Biochemist: How does a binder grip a surface rich in flexible, greasy methionines, with charged side chains along its edge? That is the problem posed by this site on DVK85_11550, a nucleoid-associated protein from Flavobacterium.

The target sequence is: MFGDMMGMMGKIKETQQKIEETKKRLDTVLVDEQSNDGLLKVTLTANRQVKTIAIDDSLLEDKEQLEDYLVIVMNKAIEKATAVNEAELSAVTKESMPNIPGMDMFS

The starting minibinder is: MPKKKKKKSRAARLFEDAASDADRFEDFEDRIERFLESALKILDDLAKFMKKYEDEGLTDKEVLRLFLKKLKGEDLDDDEKKVYNALEAIAEDQ

The predicted pose of the binder on its target:
């Protein structure tokens, strides 16, 4: 039983390292979103850092319209980036620590 | 029409909303990391407990059961309770 416990501690430490590596890799994973008409396009990292915002000139003539587009597209982008982030972190923990009691709540 | 002072635009509110969503995301990451840290702390305490009792003629499961009895008398948070339950399952020798 001590060997099983020490093995579990080793896997937990290994999983912590893999989580840190994945968090760093997610800074390089890009997520794109756009308005339905393609006039507003944004790119975020999977850590939800905004990289670019591209605005079609036609949106510049109505400030309130542009602001509405930004709210919609940015929220969509954040949701998509969050989904990618959580999927990657969940996959890492499941791959590194399969079937440990209590870990399934993180899936 | 004369302009007043700076106003807080919809763009400013958008970035504030994005920051709020980032906080919810970090809570998920924080939960995983808090659980793993709690697990390591309890397992380290168990390792020290087993070393302390290694000359008592007890089996590993007997020592583990003593450790769990000690932990049960403490006020465990949610993460610690999950680790306790996992160790209890090991002690029951399924």
């Amino acid at each position: 039983m001590f060997g099983d416990m020490m093995g579990m501690m080793g896997k937990i430490k290994e999983t912590q390292q893999k989580i840190e590596e994945t968090k760093k890799r997610l800074d390089t994973v890009l997520v794109d979103e756009q308005s339905n008409d393609g006039l507003l396009k944004v790119t975020l990292t999977a850590n939800r850092q905004v990289k670019t915002i591209a605005i079609d000139d036609s949106l510049l003539e109505d400030k309130e319209q542009l602001e509405d587009y930004l709210v919609i597209v940015m929220n969509k982008a954040i949701e998509k980036a969050t989904a990618v982030n959580e999927a990657e972190l969940s996959a890492v923990t499941k791959e590194s620590m399969p079937n440990i009691p209590g870990m399934d709540m993180f899936s | 029409m004369p302009k007043k002072k700076k106003k807080k635009s919809r763009a400013a509110r958008l970035f504030e909303d994005a920051a709020s969503d980032a906080d919810r995301f970090e809570d998920f990451e924080d939960r995983i990391e808090r659980f793993l840290e709690s697990a390591l702390k309890i397992l380290d305490d168990l390792a020290k407990f087993m070393k302390k009792y290694e000359d008592e003629g007890l089996t590993d499961k007997e020592v583990l059961r003593l450790f769990l009895k000690k932990l049960k008398g403490e006020d465990l948070d949610d993460d610690e309770k999950k680790v306790y339950n996992a160790l209890e399952a090991i002690a029951e020798d399924q």

Structural biologist: The binder meets that surface mainly with its second helix. Every structure and binding effect here is computed, and none has been tested experimentally. Each candidate carries swaps in the binder and is compared with the baseline, the best design so far.

Biochemist: Binder Glu29, in helix 2, lies against target Lys23 and Leu89. Is Glu29 to Ser likely to make the binder stickier?

Structural biologist: Yes, it is predicted to be stickier, and becomes the baseline. Serine keeps both contacts, while binder Asp27 gains a salt bridge to target Arg48 and binder Leu36 trades target Met97 for Met103. The smaller side chain may let the helix settle better.

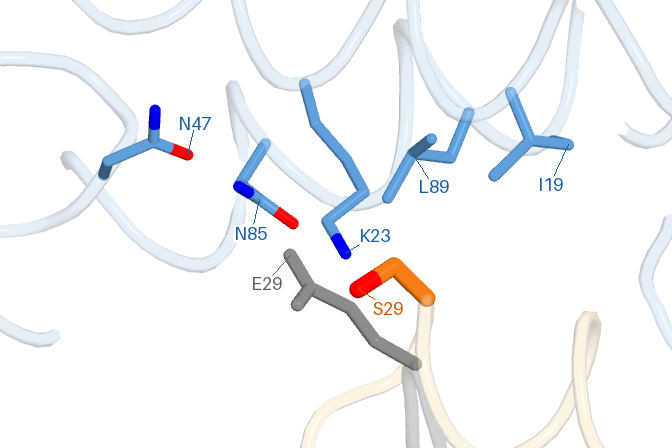
Glu29 to Ser near target Lys23 and Leu89, with the old side chain gray, the new one orange and target residues blue. In every panel, a dashed line is a polar contact in that particular model; the description keeps to bonds found in a majority of the models.

Biochemist: Take Phe35 to Tyr, Met50 to Tyr and Lys61 to Leu. Phe35 touches target Gly102, Met103, Met105 and Phe106; Met50 touches target Phe2 and Met5; Lys61 grazes target Met1. Is this expected to enhance or reduce affinity?

Structural biologist: Expected to reduce it sharply. No reliable binding arrangement emerges, so there are no contacts to single out a culprit.

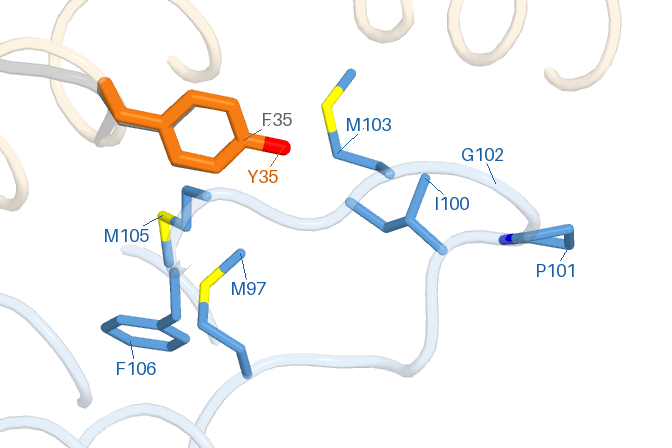
Phe35 to Tyr beside target Pro101, Met103 and Phe106.

Biochemist: Consider Leu14 to Phe, Ile32 to Glu and Glu33 to Asp. Leu14 has no lasting contact, Ile32 touches target Ile19, Thr93 and Phe106, and Glu33 pairs with target Lys23. Does this candidate bind less well?

Structural biologist: Yes, far less well in the prediction, with no dependable placement. Burying a carboxylate at position 32 is probably costly, and the shorter aspartate may struggle to reach the lysine.

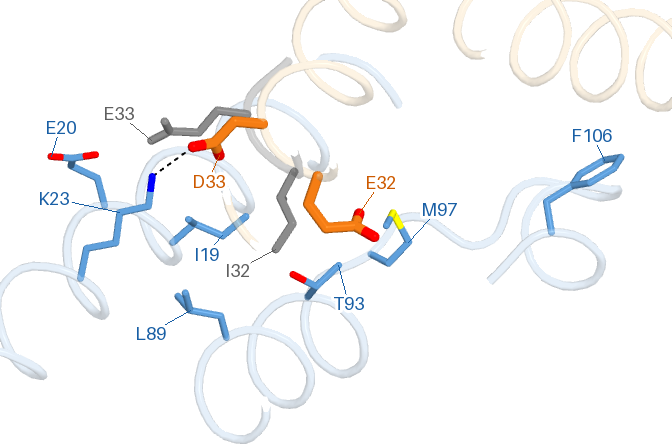
Ile32 to Glu and Glu33 to Asp near target Ile19, Lys23 and Phe106.

Biochemist: Are Arg10 to Tyr, Phe15 to Ser and Asp60 to Met likely to add stickiness? Arg10 has no regular partner, Phe15 contacts target Val50 and Met74, and Asp60 hydrogen-bonds to the backbone of target Phe2.

Structural biologist: No, the prediction is much less sticky, and the docking becomes uncertain. Losing either the aromatic packing or the hydrogen bond could contribute.

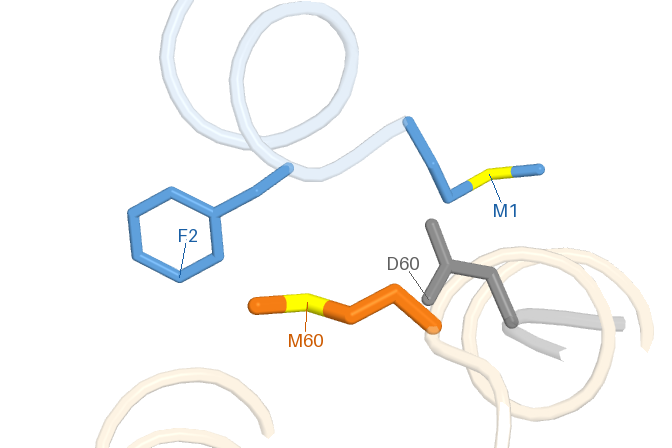
Asp60 to Met beside target Met1 and Phe2.

Biochemist: Ala39 grazes target Ile12, Asp60 has that backbone bond, and Ala86 rests on target Pro101. Do Ala39 to Pro, Asp60 to Ser and Ala86 to Asp raise or lower expected affinity?

Structural biologist: They are expected to lower it greatly. Asp86 bonds to the backbone of target Gly102, but Ser60 only brushes target Phe2, the binder shifts, and its links to target Lys23 and Gln16 break. Proline may distort helix 2.

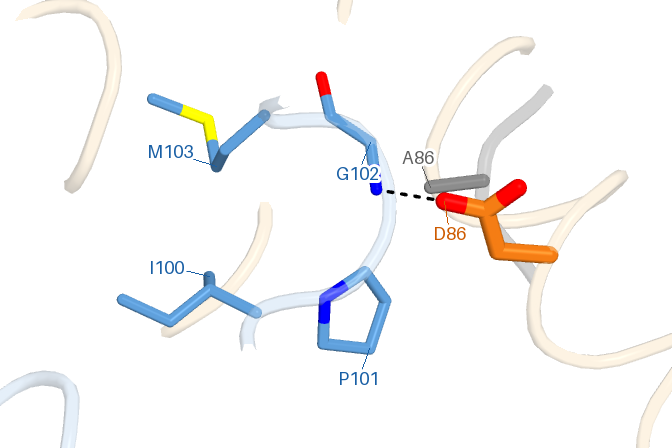
Ala86 to Asp beside target Pro101 and Gly102.

Biochemist: Binder Asp27, in a loop, forms the salt bridge with target Arg48. Does Asp27 to Ser bind less well?

Structural biologist: Yes, it is modelled as weaker. Serine finds no partner, and helix 2 loses contacts with target Thr93, Gly102 and Met103. The charge pair probably anchors that end of the helix.

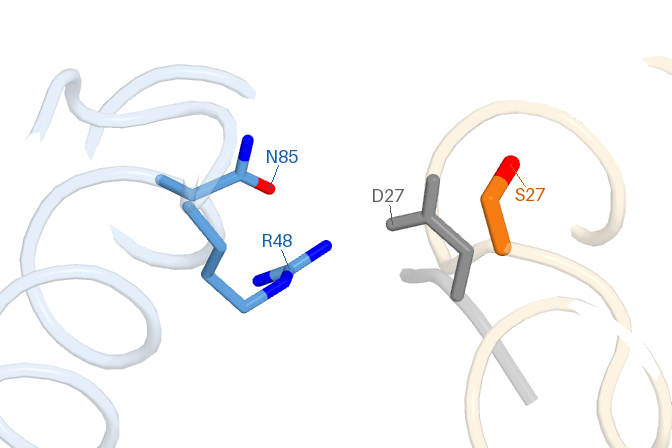
Asp27 to Ser near target Arg48 and Asn85.

Biochemist: Now Leu14 to Ile, Phe28 to Leu and Ile32 to Glu. Leu14 is off the interface, Phe28 contacts target Glu86, Leu89, Ser90 and Phe106, and Ile32 shares that Phe106. Likely stickier?

Structural biologist: No, likely far less sticky, with no trustworthy complex predicted. Glutamate at 32 again accompanies a collapse, although shrinking Phe28 could also hurt.

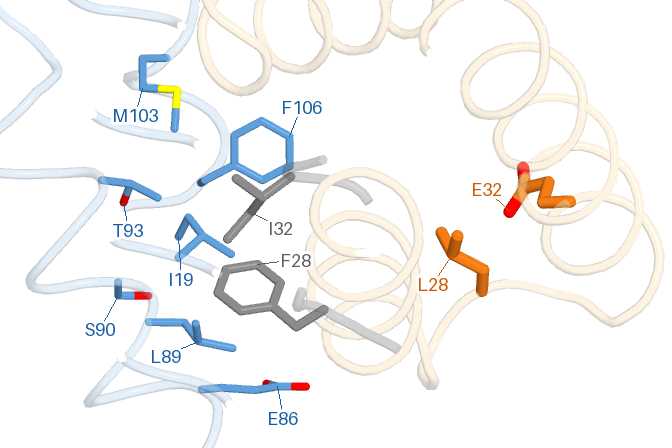
Ile32 to Glu and Phe28 to Leu, overlaid on the baseline pose near target Leu89, Thr93 and Phe106.

Biochemist: What is expected for affinity from Leu14 to Arg, Leu64 to Lys and Ala86 to Gln? Leu64 skims target Met1, Ala86 touches target Pro101, and Leu14 has no partner.

Structural biologist: A large predicted reduction. The binder moves, Gln86 leaves the proline, Lys64 just reaches target Met8, and binder Leu46 and Met50 lose target Met5. Long polar side chains may suit these greasy surroundings poorly.

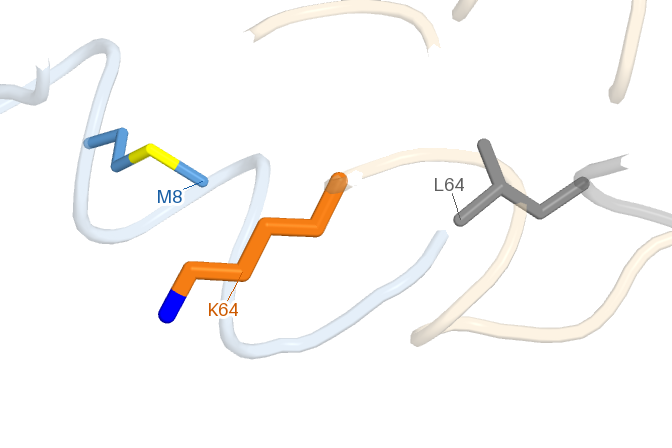
Leu64 to Lys near target Met8, with the old binder overlaid on the new pose.

Biochemist: Does Leu14 to Phe alone, at that noncontacting position in helix 1, weaken binding?

Structural biologist: No, it is predicted to bind about as well, so the baseline stands. Phe14 makes no stable contact either, which suggests that the swaps at 32 and 33 drove its earlier result.

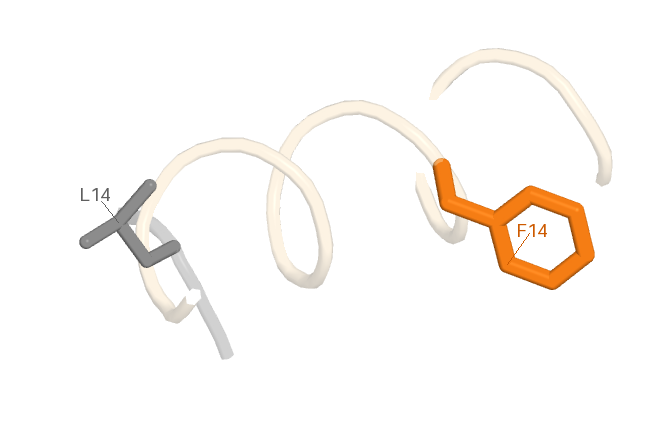
Leu14 to Phe, with no target residue close enough to draw.

Biochemist: Take Phe35 to Tyr, Ala39 to Leu and Ala47 to Met, all in helix 2. Phe35 lies against target Gly102, Met103, Met105 and Phe106, Ala39 grazes target Ile12, and Ala47 touches target Met5. Likely stickier?

Structural biologist: Yes, predicted to be stickier, and all three enter the baseline. Tyr35 keeps its packing and hydrogen-bonds to the backbone of target Pro101. Leu39 settles against target Ile12, and Met47 spans target Met5, Met6 and Met9. The larger side chains plausibly fill gaps, though no swap can claim sole credit. Tyr35 itself is evidently tolerable.

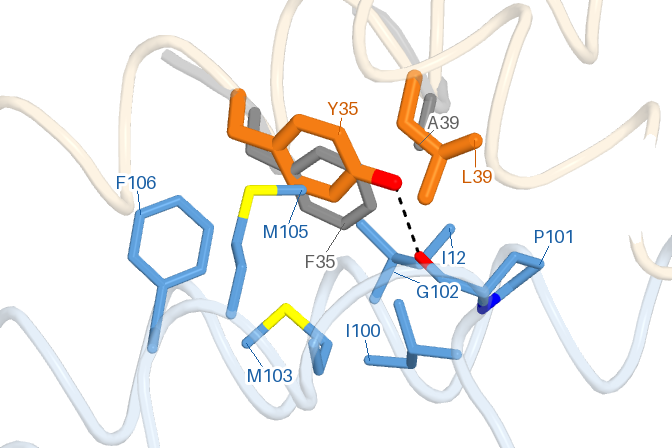
Phe35 to Tyr and Ala39 to Leu near target Ile12, Pro101 and Phe106.

Biochemist: Binder Leu64, in helix 3, now lacks a consistent contact. Is Leu64 to Phe expected to enhance or reduce affinity?

Structural biologist: Expected to do neither appreciably, so it is not kept. The ring reaches target Met1 and Phe2, but binder Met50 and Asp60 lose Met1, perhaps cancelling the gain.

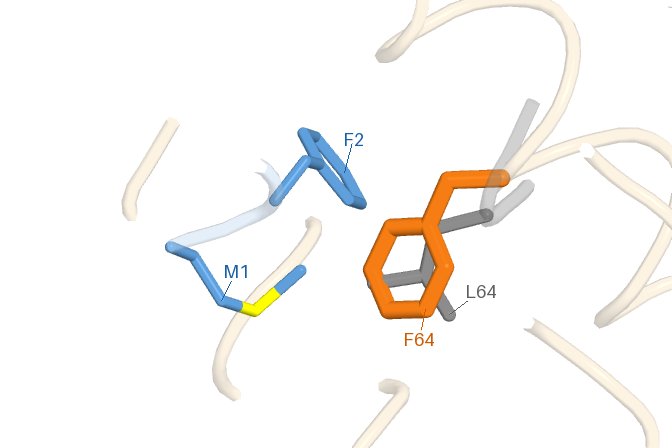
Leu64 to Phe beside target Met1 and Phe2.

Biochemist: Combine Leu64 to Phe with Glu37 to Ala and Asp44 to Glu. Glu37 hydrogen-bonds to target Gln16, and Asp44 brushes target Met9. Does this bind less well?

Structural biologist: No, about equally well by prediction, leaving the baseline unchanged. Ala37 gives up the bond, Glu44 leans on target Met9, and Phe64 behaves as before. The bond may be dispensable, or its loss offset.

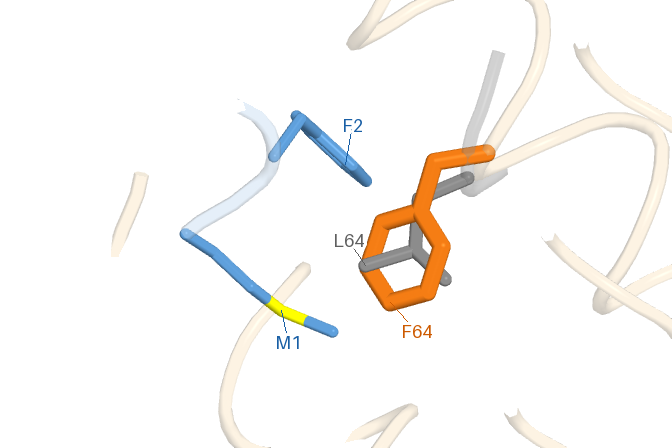
Leu64 to Phe in this combination, beside target Met1 and Phe2.

Biochemist: Are Glu37 to Ala, Met50 to Tyr and Lys61 to Leu likely to add stickiness? Glu37 has its bond to target Gln16, Met50 touches target Met1 and Phe2, and Lys61 has no regular partner.

Structural biologist: No, the prediction is less sticky. Ala37 loses the bond, Tyr50 retains only Phe2, and Leu61 gains nothing. Both candidates carrying Tyr50 and Leu61 fare poorly, casting suspicion on that pair without separating them.

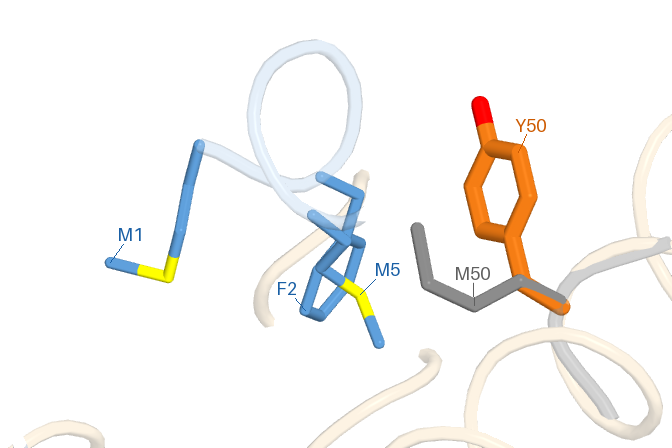
Met50 to Tyr near target Met1, Phe2 and Met5.

Biochemist: Consider Lys4 to Arg, Ile32 to Trp and Glu37 to Asp. Lys4 is off the interface, Ile32 touches target Ile19, Thr93 and Phe106, and Glu37 bonds to target Gln16. Enhancing or reducing?

Structural biologist: Expected to be strongly reducing. Arg4 stays free and Asp37 keeps the bond, but Trp32 trades target Ile19 for Met103. Binder Phe28, Ser29 and Tyr35 each lose packing, suggesting that tryptophan crowds its neighbors.

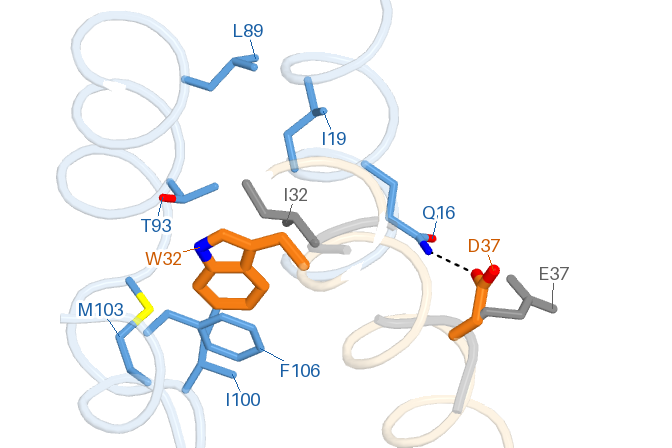
Ile32 to Trp and Glu37 to Asp near target Gln16, Ile19 and Phe106.

Biochemist: Binder Ala22, in helix 1, has no lasting target contact. Does Ala22 to Ser bind less well?

Structural biologist: No, predicted binding is much the same, and the baseline stays. Serine also remains clear of the target, which probably explains it.

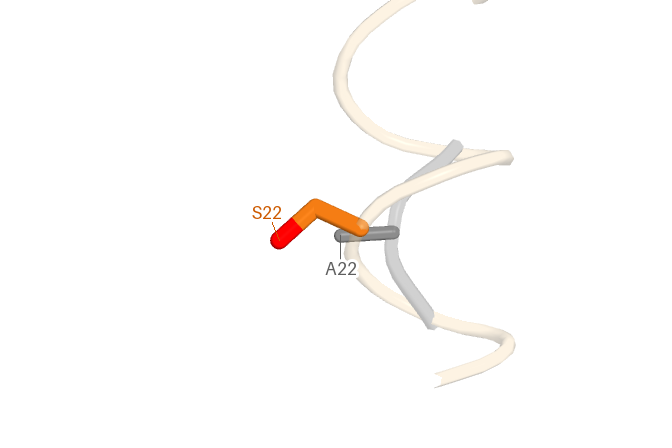
Ala22 to Ser, with no target residue near enough to show.

Biochemist: Binder Lys8, in the same helix, also lacks a partner. Is Lys8 to Val likely to be stickier?

Structural biologist: No, predicted stickiness is essentially unchanged, and it is not adopted. Valine finds no target surface to cover.

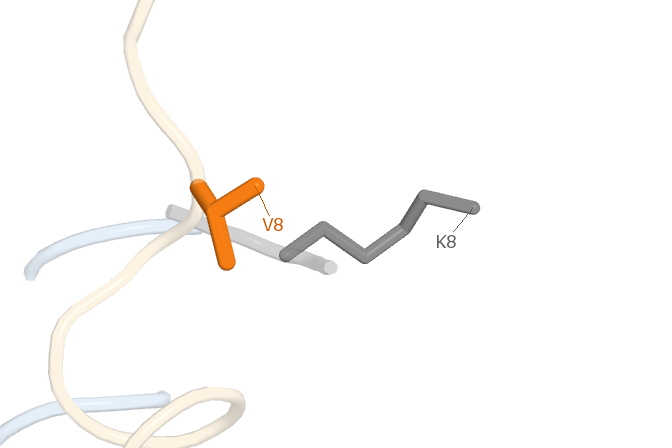
Lys8 to Val, with no target residue within drawing range.

Biochemist: Which design comes out best?

Structural biologist: The one carrying Glu29 to Ser, Phe35 to Tyr, Ala39 to Leu and Ala47 to Met. It is predicted to bind far better than the start, with a confidently modelled interface.

Its sequence is: MPKKKKKKSRAARLFEDAASDADRFEDFSDRIERYLESLLKILDDLMKFMKKYEDEGLTDKEVLRLFLKKLKGEDLDDDEKKVYNALEAIAEDQ

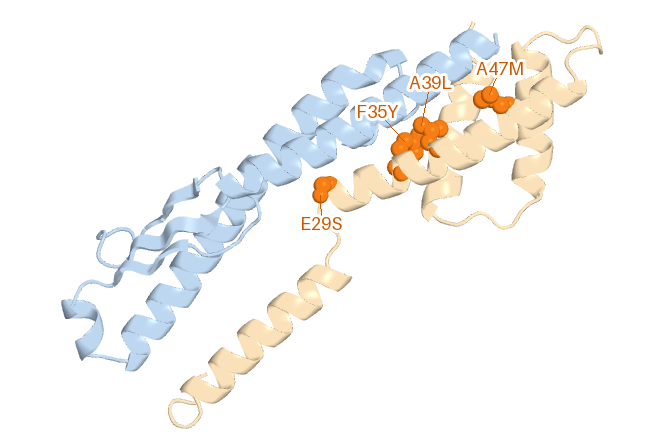
The whole complex, with the target pale blue, the binder pale orange and the changed side chains as orange spheres.

Biochemist: So what does this target want from a binder?

Structural biologist: The predictions favor a continuous hydrophobic stripe along helix 2. Binder Phe28 and Ile32 cover the patch around target Phe106, with Tyr35 adding a backbone hydrogen bond. Binder Leu36, Leu39 and Leu40 surround target Ile12, while Leu43, Leu46, Met47 and Met50 meet the methionine-rich start of the target. At the edges, they favor an acid at binder position 27 for target Arg48 and a small serine at 29, and they retain binder Glu33 facing target Lys23.

The predictions argue against charge or great bulk at binder position 32, proline within helix 2, polar replacements at 64 and 86, and Tyr50 with Leu61, although all of that evidence comes from combined swaps. Adding hydrophobic side chains away from the interface brings no predicted gain.